Side-chain changes in an antibody against a CSD domain-containing protein

The target is a CSD domain-containing protein from Sphingobacteriaceae: MYTGVIKWYNPIRGFGFIAPDGGKEMVYADNQKLIGIYRRSLVVGTKVRFDLEQGQVGCQATNIVVLNMGFD

The starting antibody Fv, with its heavy (H:) and light (L:) chains each numbered sequentially, is: VH: QVQLVQSGAEVKKPGASVKVSCKAFGYTSTLYFIHWVRQAPGQGLEWVGWIFIYLGYTRYAQKFQGRVTMTRDTSISTAYMELSRLRSDDTAVYYCARLRLFPDDYPESWGQGTMVTVSS VL: DIQMTQSPSSVSASVGDRVTIACQASQYISNKLNWYQQRPGKAPQLLIYAASNLESGVPSRFSGSGSGTDFTLTINSLQPEDFATYYCQQSKILFFTFGGGTKLEIK

Backbone model:
């Protein structure tokens, strides 16, 4: 389980990039990997929790959850 | 209307590097990807990688990992592809392209291609 | 990696014929497939994006269909300018691959 910050997200095209906490390499984020109703509410600076999937095409975030105050 | 104009043909020896440029005209936003695709003589199309112009993030096909570097200079709307440790089977036409993936994307645009010839 | 298998590798046909070209992905790609036409010495031209959408300026005799792993390009009533090489390309943002190509030749 990892945390990070949305660096860019396009809600119409359904993808973006996460900068993981702790200086890890940038991670691709697909809206199909988002959990919950936050697909249209992601903005730059949004904090997220996610799992990391390592594949032949590079790192991708899965099980992405938006972290807000009081949100679980 | 987006146009992509590439640098001229290159002749290189094995072991050298080549850097191809791709200048974008008619598009003021940096929120786009430039893809690089090559085609050896008589062969099919081969995707090399992409760069996201806004953030400079890249992805490369595994075949090119460790030999290719894609960069950009947003002040002059130019993307670059550098391929190192050239060998004869790197001889190809190298295209840059702005691909259309979604119905509301701008029309797809390809550069004119850059011939890179690697010979000893 | 996602591999794209294109068939046939070549097809011989006459003006006015209907031609069908197949493309199969090694993994599920939803509708993330494009079709390209390439004439000798020219850059590829997009014909179809997202499996079935015609690019601007492409004649209606071209159509695309399919979803998931199996896709088809159909050319109705071939014209002389349609004799070219055709490529499919999976268009997932993470990684892109092209099919091996189909050369459409005049009979």

All structures and binding outcomes here come from computation, and none has been measured.

1. What happens with tyrosine in place of H:Phe52, glutamate in place of H:Arg59 and aspartate in place of H:Phe102? On the target, H:Phe52 touches Trp8 and Phe17, H:Arg59 hydrogen-bonds to the backbone of Val57 and Cys59, and H:Phe102 meets Arg13 and Phe15. The candidate is predicted to weaken binding relative to the start. Its placement is uncertain, so contacts cannot tell us which change is responsible.

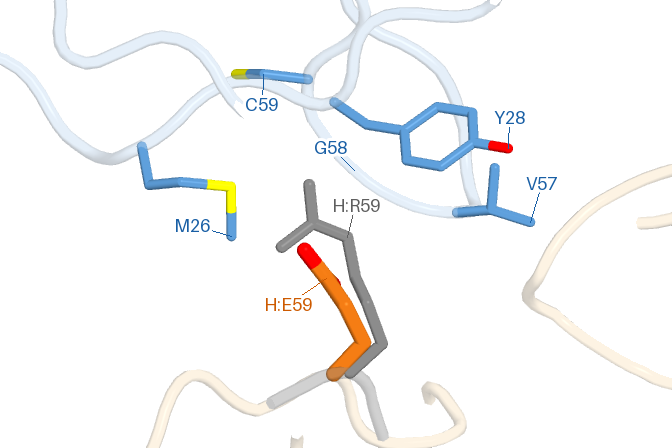
Glutamate (orange) in place of H:Arg59 (gray), overlaid on the earlier pose, with target residues Met26, Tyr28 and Val57 to Cys59 (blue). The close-ups each come from a single predicted structure, whose polar contacts are dashed; only those that persist from model to model count as bonds in the text.

2. How about proline in place of H:Thr58, which has no lasting target contact, and valine in place of L:Leu94, which rests against the target's Tyr28? The modelled interaction gets weaker, and no reliable pose emerges. Proline may strain its loop, or valine may offer too little reach.

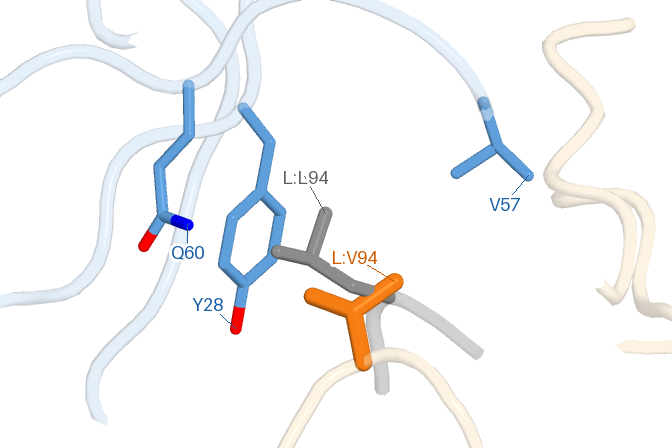
Valine in place of L:Leu94, with target residues Tyr28, Val57 and Gln60.

3. H:Tyr54, in CDR-H2, lies against the target's Trp8. What does glutamate in its place do? It is expected to reduce affinity. Without a dependable structure the cause stays open, though in this setting a charged group may be a poor trade for contact between two rings.

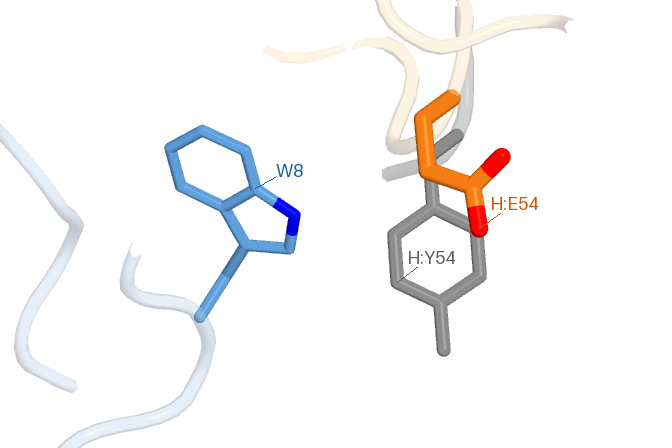
Glutamate in place of H:Tyr54, with the target's Trp8.

4. What follows from tryptophan in place of both H:Phe102 and L:Ile93, plus methionine in place of H:Asp104? H:Phe102 contacts the target's Arg13 and Phe15, L:Ile93 meets its Tyr28, and H:Asp104 grazes its Ile12. The result is a predicted loss. Two bulky rings might crowd the interface, but the pose is too uncertain to show it.

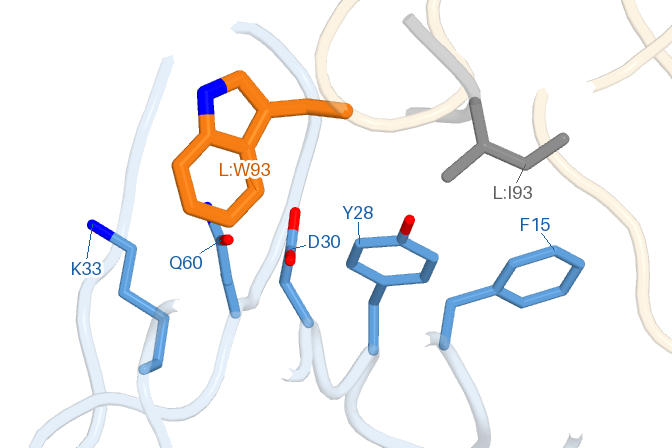
Tryptophan in place of L:Ile93, overlaid on the earlier pose, with target residues including Phe15, Tyr28 and Asp30.

5. What about proline in place of H:Leu55 and aspartate in place of H:Phe102? The leucine brushes the target's Lys7, Trp8 and Phe17, while the phenylalanine leans on its Arg13 and Phe15. This pair is predicted to weaken binding. No trustworthy pose is available to distinguish a distorted loop from a badly placed negative charge.

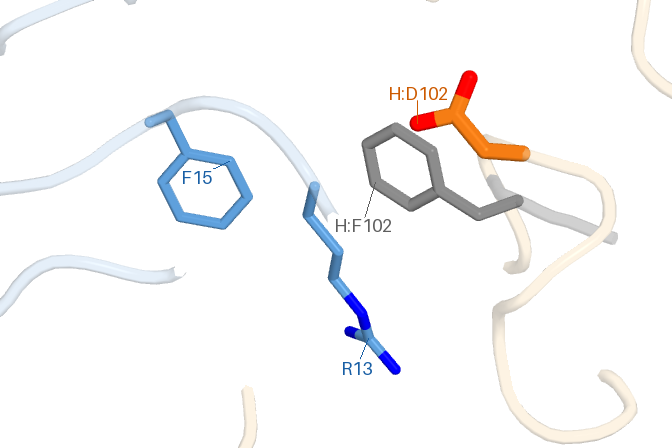
Aspartate in place of H:Phe102, overlaid on the earlier pose, with target residues Arg13 and Phe15.

6. H:Tyr57, in CDR-H2, sits against the target's hydrophobic Phe17 and Met26. How does leucine fare in its place? The modelled interaction gets weaker, and the new contacts cannot be assigned. Hydrophobic character alone apparently does not replace what tyrosine supplies in the starting design.

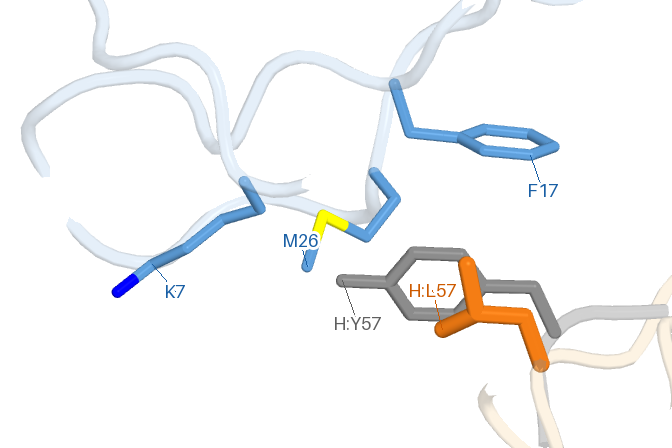
Leucine in place of H:Tyr57, with target residues Lys7, Phe17 and Met26.

7. And valine in place of H:Tyr57, facing the same two target residues? This shorter, branched side chain is also expected to reduce affinity. The starting interface may depend on the broad ring, although no settled pose supports that inference.

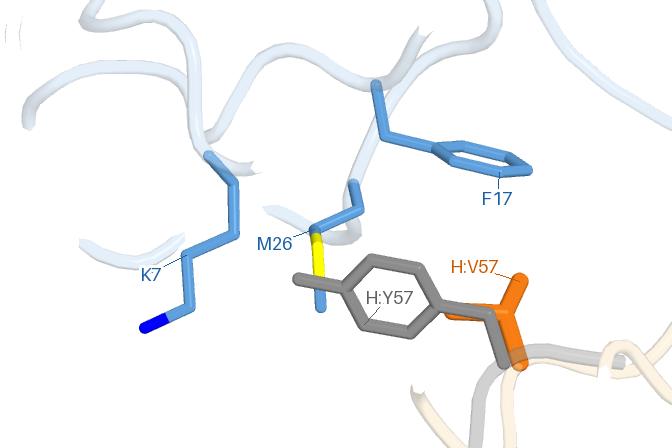
Valine in place of H:Tyr57, with target residues Lys7, Phe17 and Met26.

8. What if leucine in place of H:Tyr57 comes with lysine in place of L:Ile93? The tyrosine touches the target's Phe17 and Met26, and the isoleucine its Tyr28. We get a predicted loss, with no reliable contacts to explain it. Leucine alone already does this, so lysine's role is unclear. The start remains the best design so far.

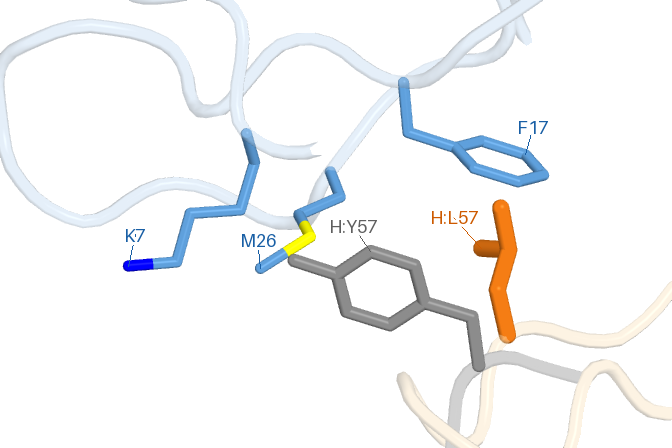
Leucine in place of H:Tyr57 in this candidate, with target residues Lys7, Phe17 and Met26.

9. What would you expect from lysine in place of H:Phe102, the CDR-H3 ring lying on the target's Arg13 and Phe15? It brings a large predicted gain and gives the best design so far. H:Lys102 forms a salt bridge with the target's Asp30 and a hydrogen bond to its Gly14 backbone. The binder also shifts: H:Leu31 gains packing and a backbone hydrogen bond with target Arg13, and H:Phe33 reaches target Tyr28, while L:Ile93 leaves that tyrosine and L:Phe95 leaves target Val57. A long side chain with a positive tip probably anchors the loop through polar partners that phenylalanine cannot use.

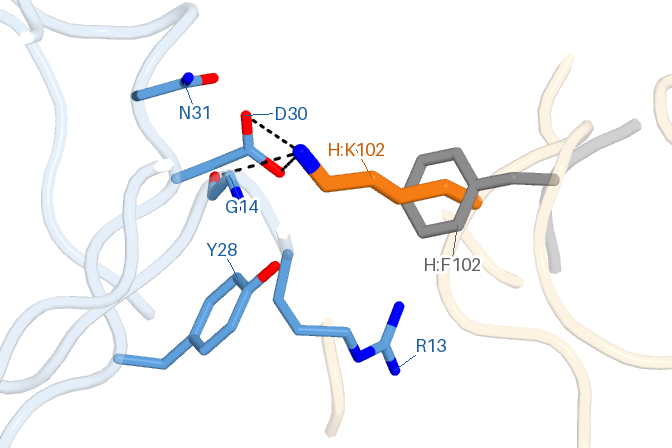
Lysine in place of H:Phe102, with the old binder overlaid on the new pose and target residues including Arg13, Gly14 and Asp30.

10. With H:Lys102 kept, what comes of aspartate in place of H:Leu31, glutamate in place of H:Tyr54 and leucine in place of H:Tyr57? On the target, H:Leu31 of CDR-H1 touches Trp8 and Arg13, H:Tyr54 touches Trp8, and H:Tyr57 touches Phe17 and Met26. The candidate is predicted to strengthen binding, and all three changes carry forward. Those contacts persist, and H:Asp31 adds a salt bridge to target Arg13, a plausible but unisolated source of the gain. The other two changes were each predicted losses in the starting design, so either the shifted pose accommodates them or aspartate outweighs their cost.

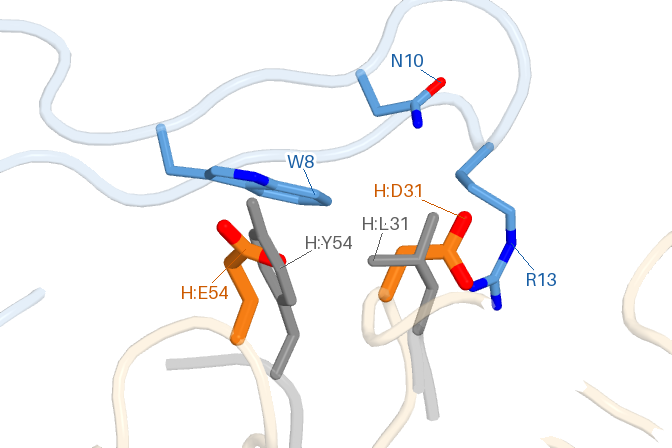
Aspartate in place of H:Leu31 and glutamate in place of H:Tyr54, with target residues Trp8, Asn10 and Arg13.

11. H:Arg59 now makes a salt bridge with the target's Glu25 and hydrogen bonds to its backbone at Met26 and Gly58. What does serine in its place do? The modelled interaction gets weaker, so arginine stays. Serine holds no consistent target contact, presumably because it is short and uncharged, and a new backbone hydrogen bond between L:Leu94 and target Gln60 does not appear to compensate.

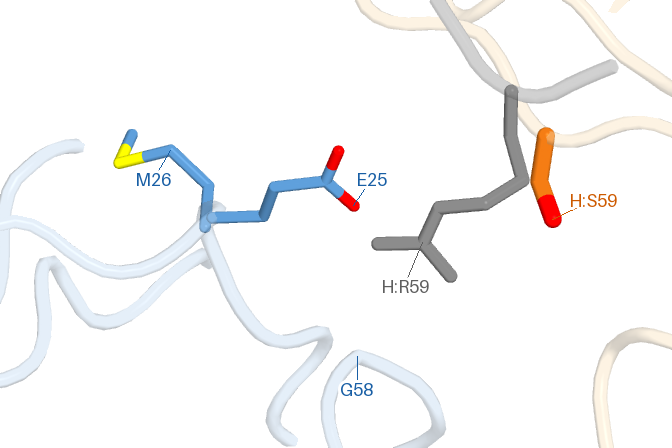
Serine in place of H:Arg59, with target residues Glu25, Met26 and Gly58.

12. How about lysine in place of both H:Glu54 and L:Ile93, with asparagine in place of H:Asp104? H:Glu54 rests on the target's Trp8 and L:Ile93 on its Cys59, while H:Asp104 has no regular partner. This candidate is expected to reduce affinity and is set aside. H:Lys54 still meets Trp8, H:Asn104 stays unengaged, and L:Lys93 only skims the target's Glu53, Gln54 and Gln56. Lost packing may matter, as may the shift toward positive charge at all three sites.

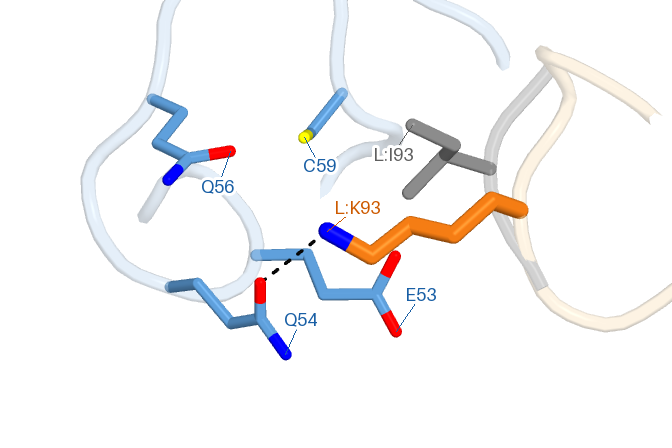
Lysine in place of L:Ile93, with target residues Glu53, Gln54, Gln56 and Cys59.

13. What happens with isoleucine in place of both H:Trp50 and H:Arg59, plus arginine in place of L:Lys92? H:Trp50 lies against the target's Phe17, H:Arg59 holds its Glu25 and backbone, and L:Lys92 forms a salt bridge with its Glu53. Predicted binding is about unchanged, and the best design so far stands. The isoleucines only graze the target, both at Val57 and H:Ile59 also at Gly58. Meanwhile L:Arg92 makes a hydrogen bond with target Gln56, backbone to backbone, and L:Ile93 settles against target Gly55. These light-chain contacts may offset what is lost.

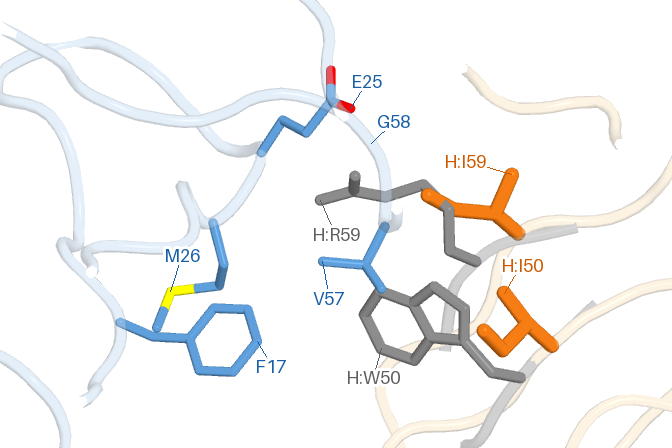
Isoleucine in place of H:Arg59 and H:Trp50, with target residues Phe17, Glu25, Met26, Val57 and Gly58.

14. What of tyrosine in place of H:Glu54, phenylalanine in place of H:Leu101 and aspartate in place of H:Tyr106? The existing residues contact the target's Trp8, Tyr28 and Arg13, respectively. The answer is a large predicted loss, and nothing is kept. Both new rings retain their positions' partners, but H:Asp106 loses touch with Arg13 despite its opposite charge. That missing packing is one suspect, though a poorer fit of either ring could contribute.

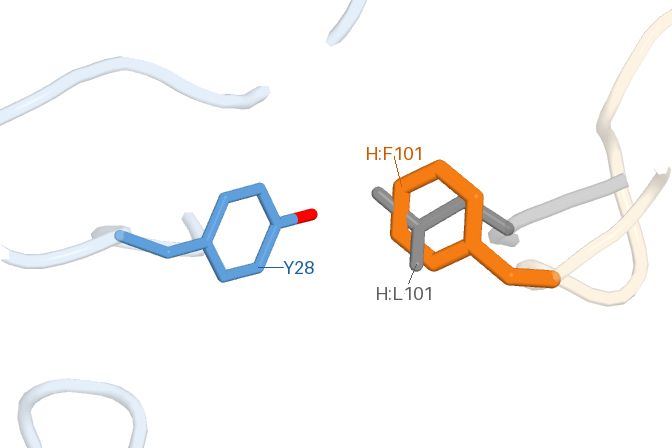
Phenylalanine in place of H:Leu101, with the target's Tyr28.

15. What do we get from threonine in place of H:Leu57 and proline in place of L:Phe95? The leucine touches the target's Phe17 and Met26, and the phenylalanine its Gly58. The pair is expected to enhance affinity, and both changes are kept. H:Thr57 preserves leucine's contacts, L:Pro95 has no stable target contact, and L:Ile93 gains packing against target Gly55. Proline may hold CDR-L3 in a useful shape, but its effect cannot be separated from threonine's.

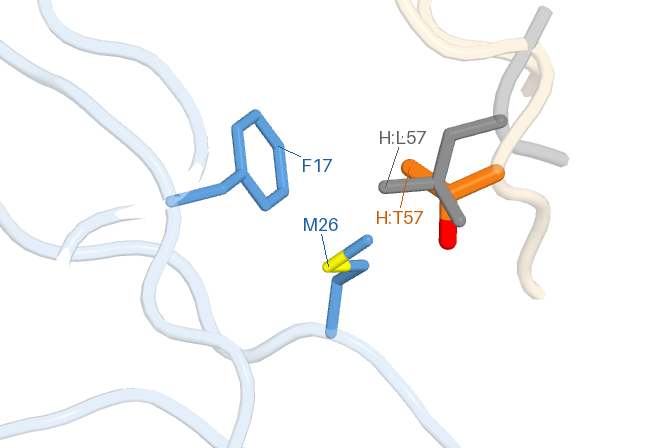
Threonine in place of H:Leu57, with target residues Phe17 and Met26.

Candidate 15 is the best overall, a large predicted gain over the start, carrying H:Asp31, H:Glu54, H:Thr57, H:Lys102 and L:Pro95: VH: QVQLVQSGAEVKKPGASVKVSCKAFGYTSTDYFIHWVRQAPGQGLEWVGWIFIELGTTRYAQKFQGRVTMTRDTSISTAYMELSRLRSDDTAVYYCARLRLKPDDYPESWGQGTMVTVSS VL: DIQMTQSPSSVSASVGDRVTIACQASQYISNKLNWYQQRPGKAPQLLIYAASNLESGVPSRFSGSGSGTDFTLTINSLQPEDFATYYCQQSKILPFTFGGGTKLEIK

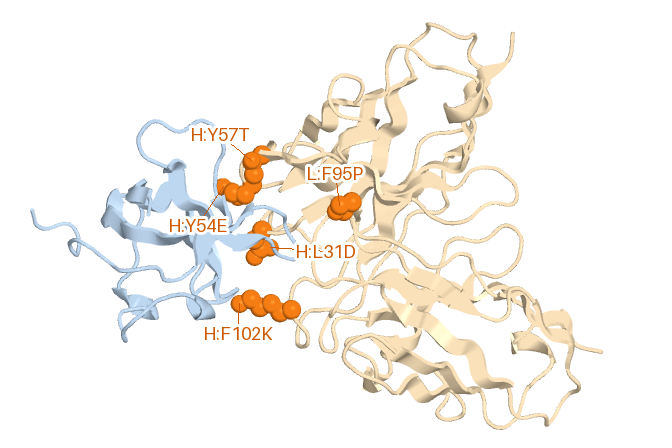
The final complex, with the target pale blue, the binder pale orange and side chains that differ from the start as orange spheres.

So what does this target want? The predictions favor an aromatic core accompanied by matched charges. The clearest case is H:Lys102, reaching the target's Asp30 and the backbone of its Arg13 and Gly14. Acidic H:Asp31 and H:Asp105 pair with target Arg13, and the long, basic H:Arg59 pairs with target Glu25. The rings of H:Phe33, H:Trp50 and H:Phe52, helped by H:Leu55 and H:Leu101, cover the target's Trp8, Phe15, Phe17 and Tyr28. CDR-L3 follows the target from Gln54 to Gly58, using backbone hydrogen bonds from L:Lys92 and L:Leu94 and hydrophobic packing from L:Ile93, L:Leu94 and L:Phe96.

The predictions argue against shortening H:Arg59 to serine, although that arginine and H:Trp50 can both give way to isoleucine in one combination. Aspartate or tryptophan at H:102, lysine or tryptophan at L:93 and aspartate at H:106 appear only in predicted losses, though always beside other changes. At H:54 and H:57, the setting seems to matter: replacing either tyrosine is disfavored in the starting design, yet smaller, polar side chains belong to the most favored one, where H:Lys102 and H:Asp31 supply their salt bridges.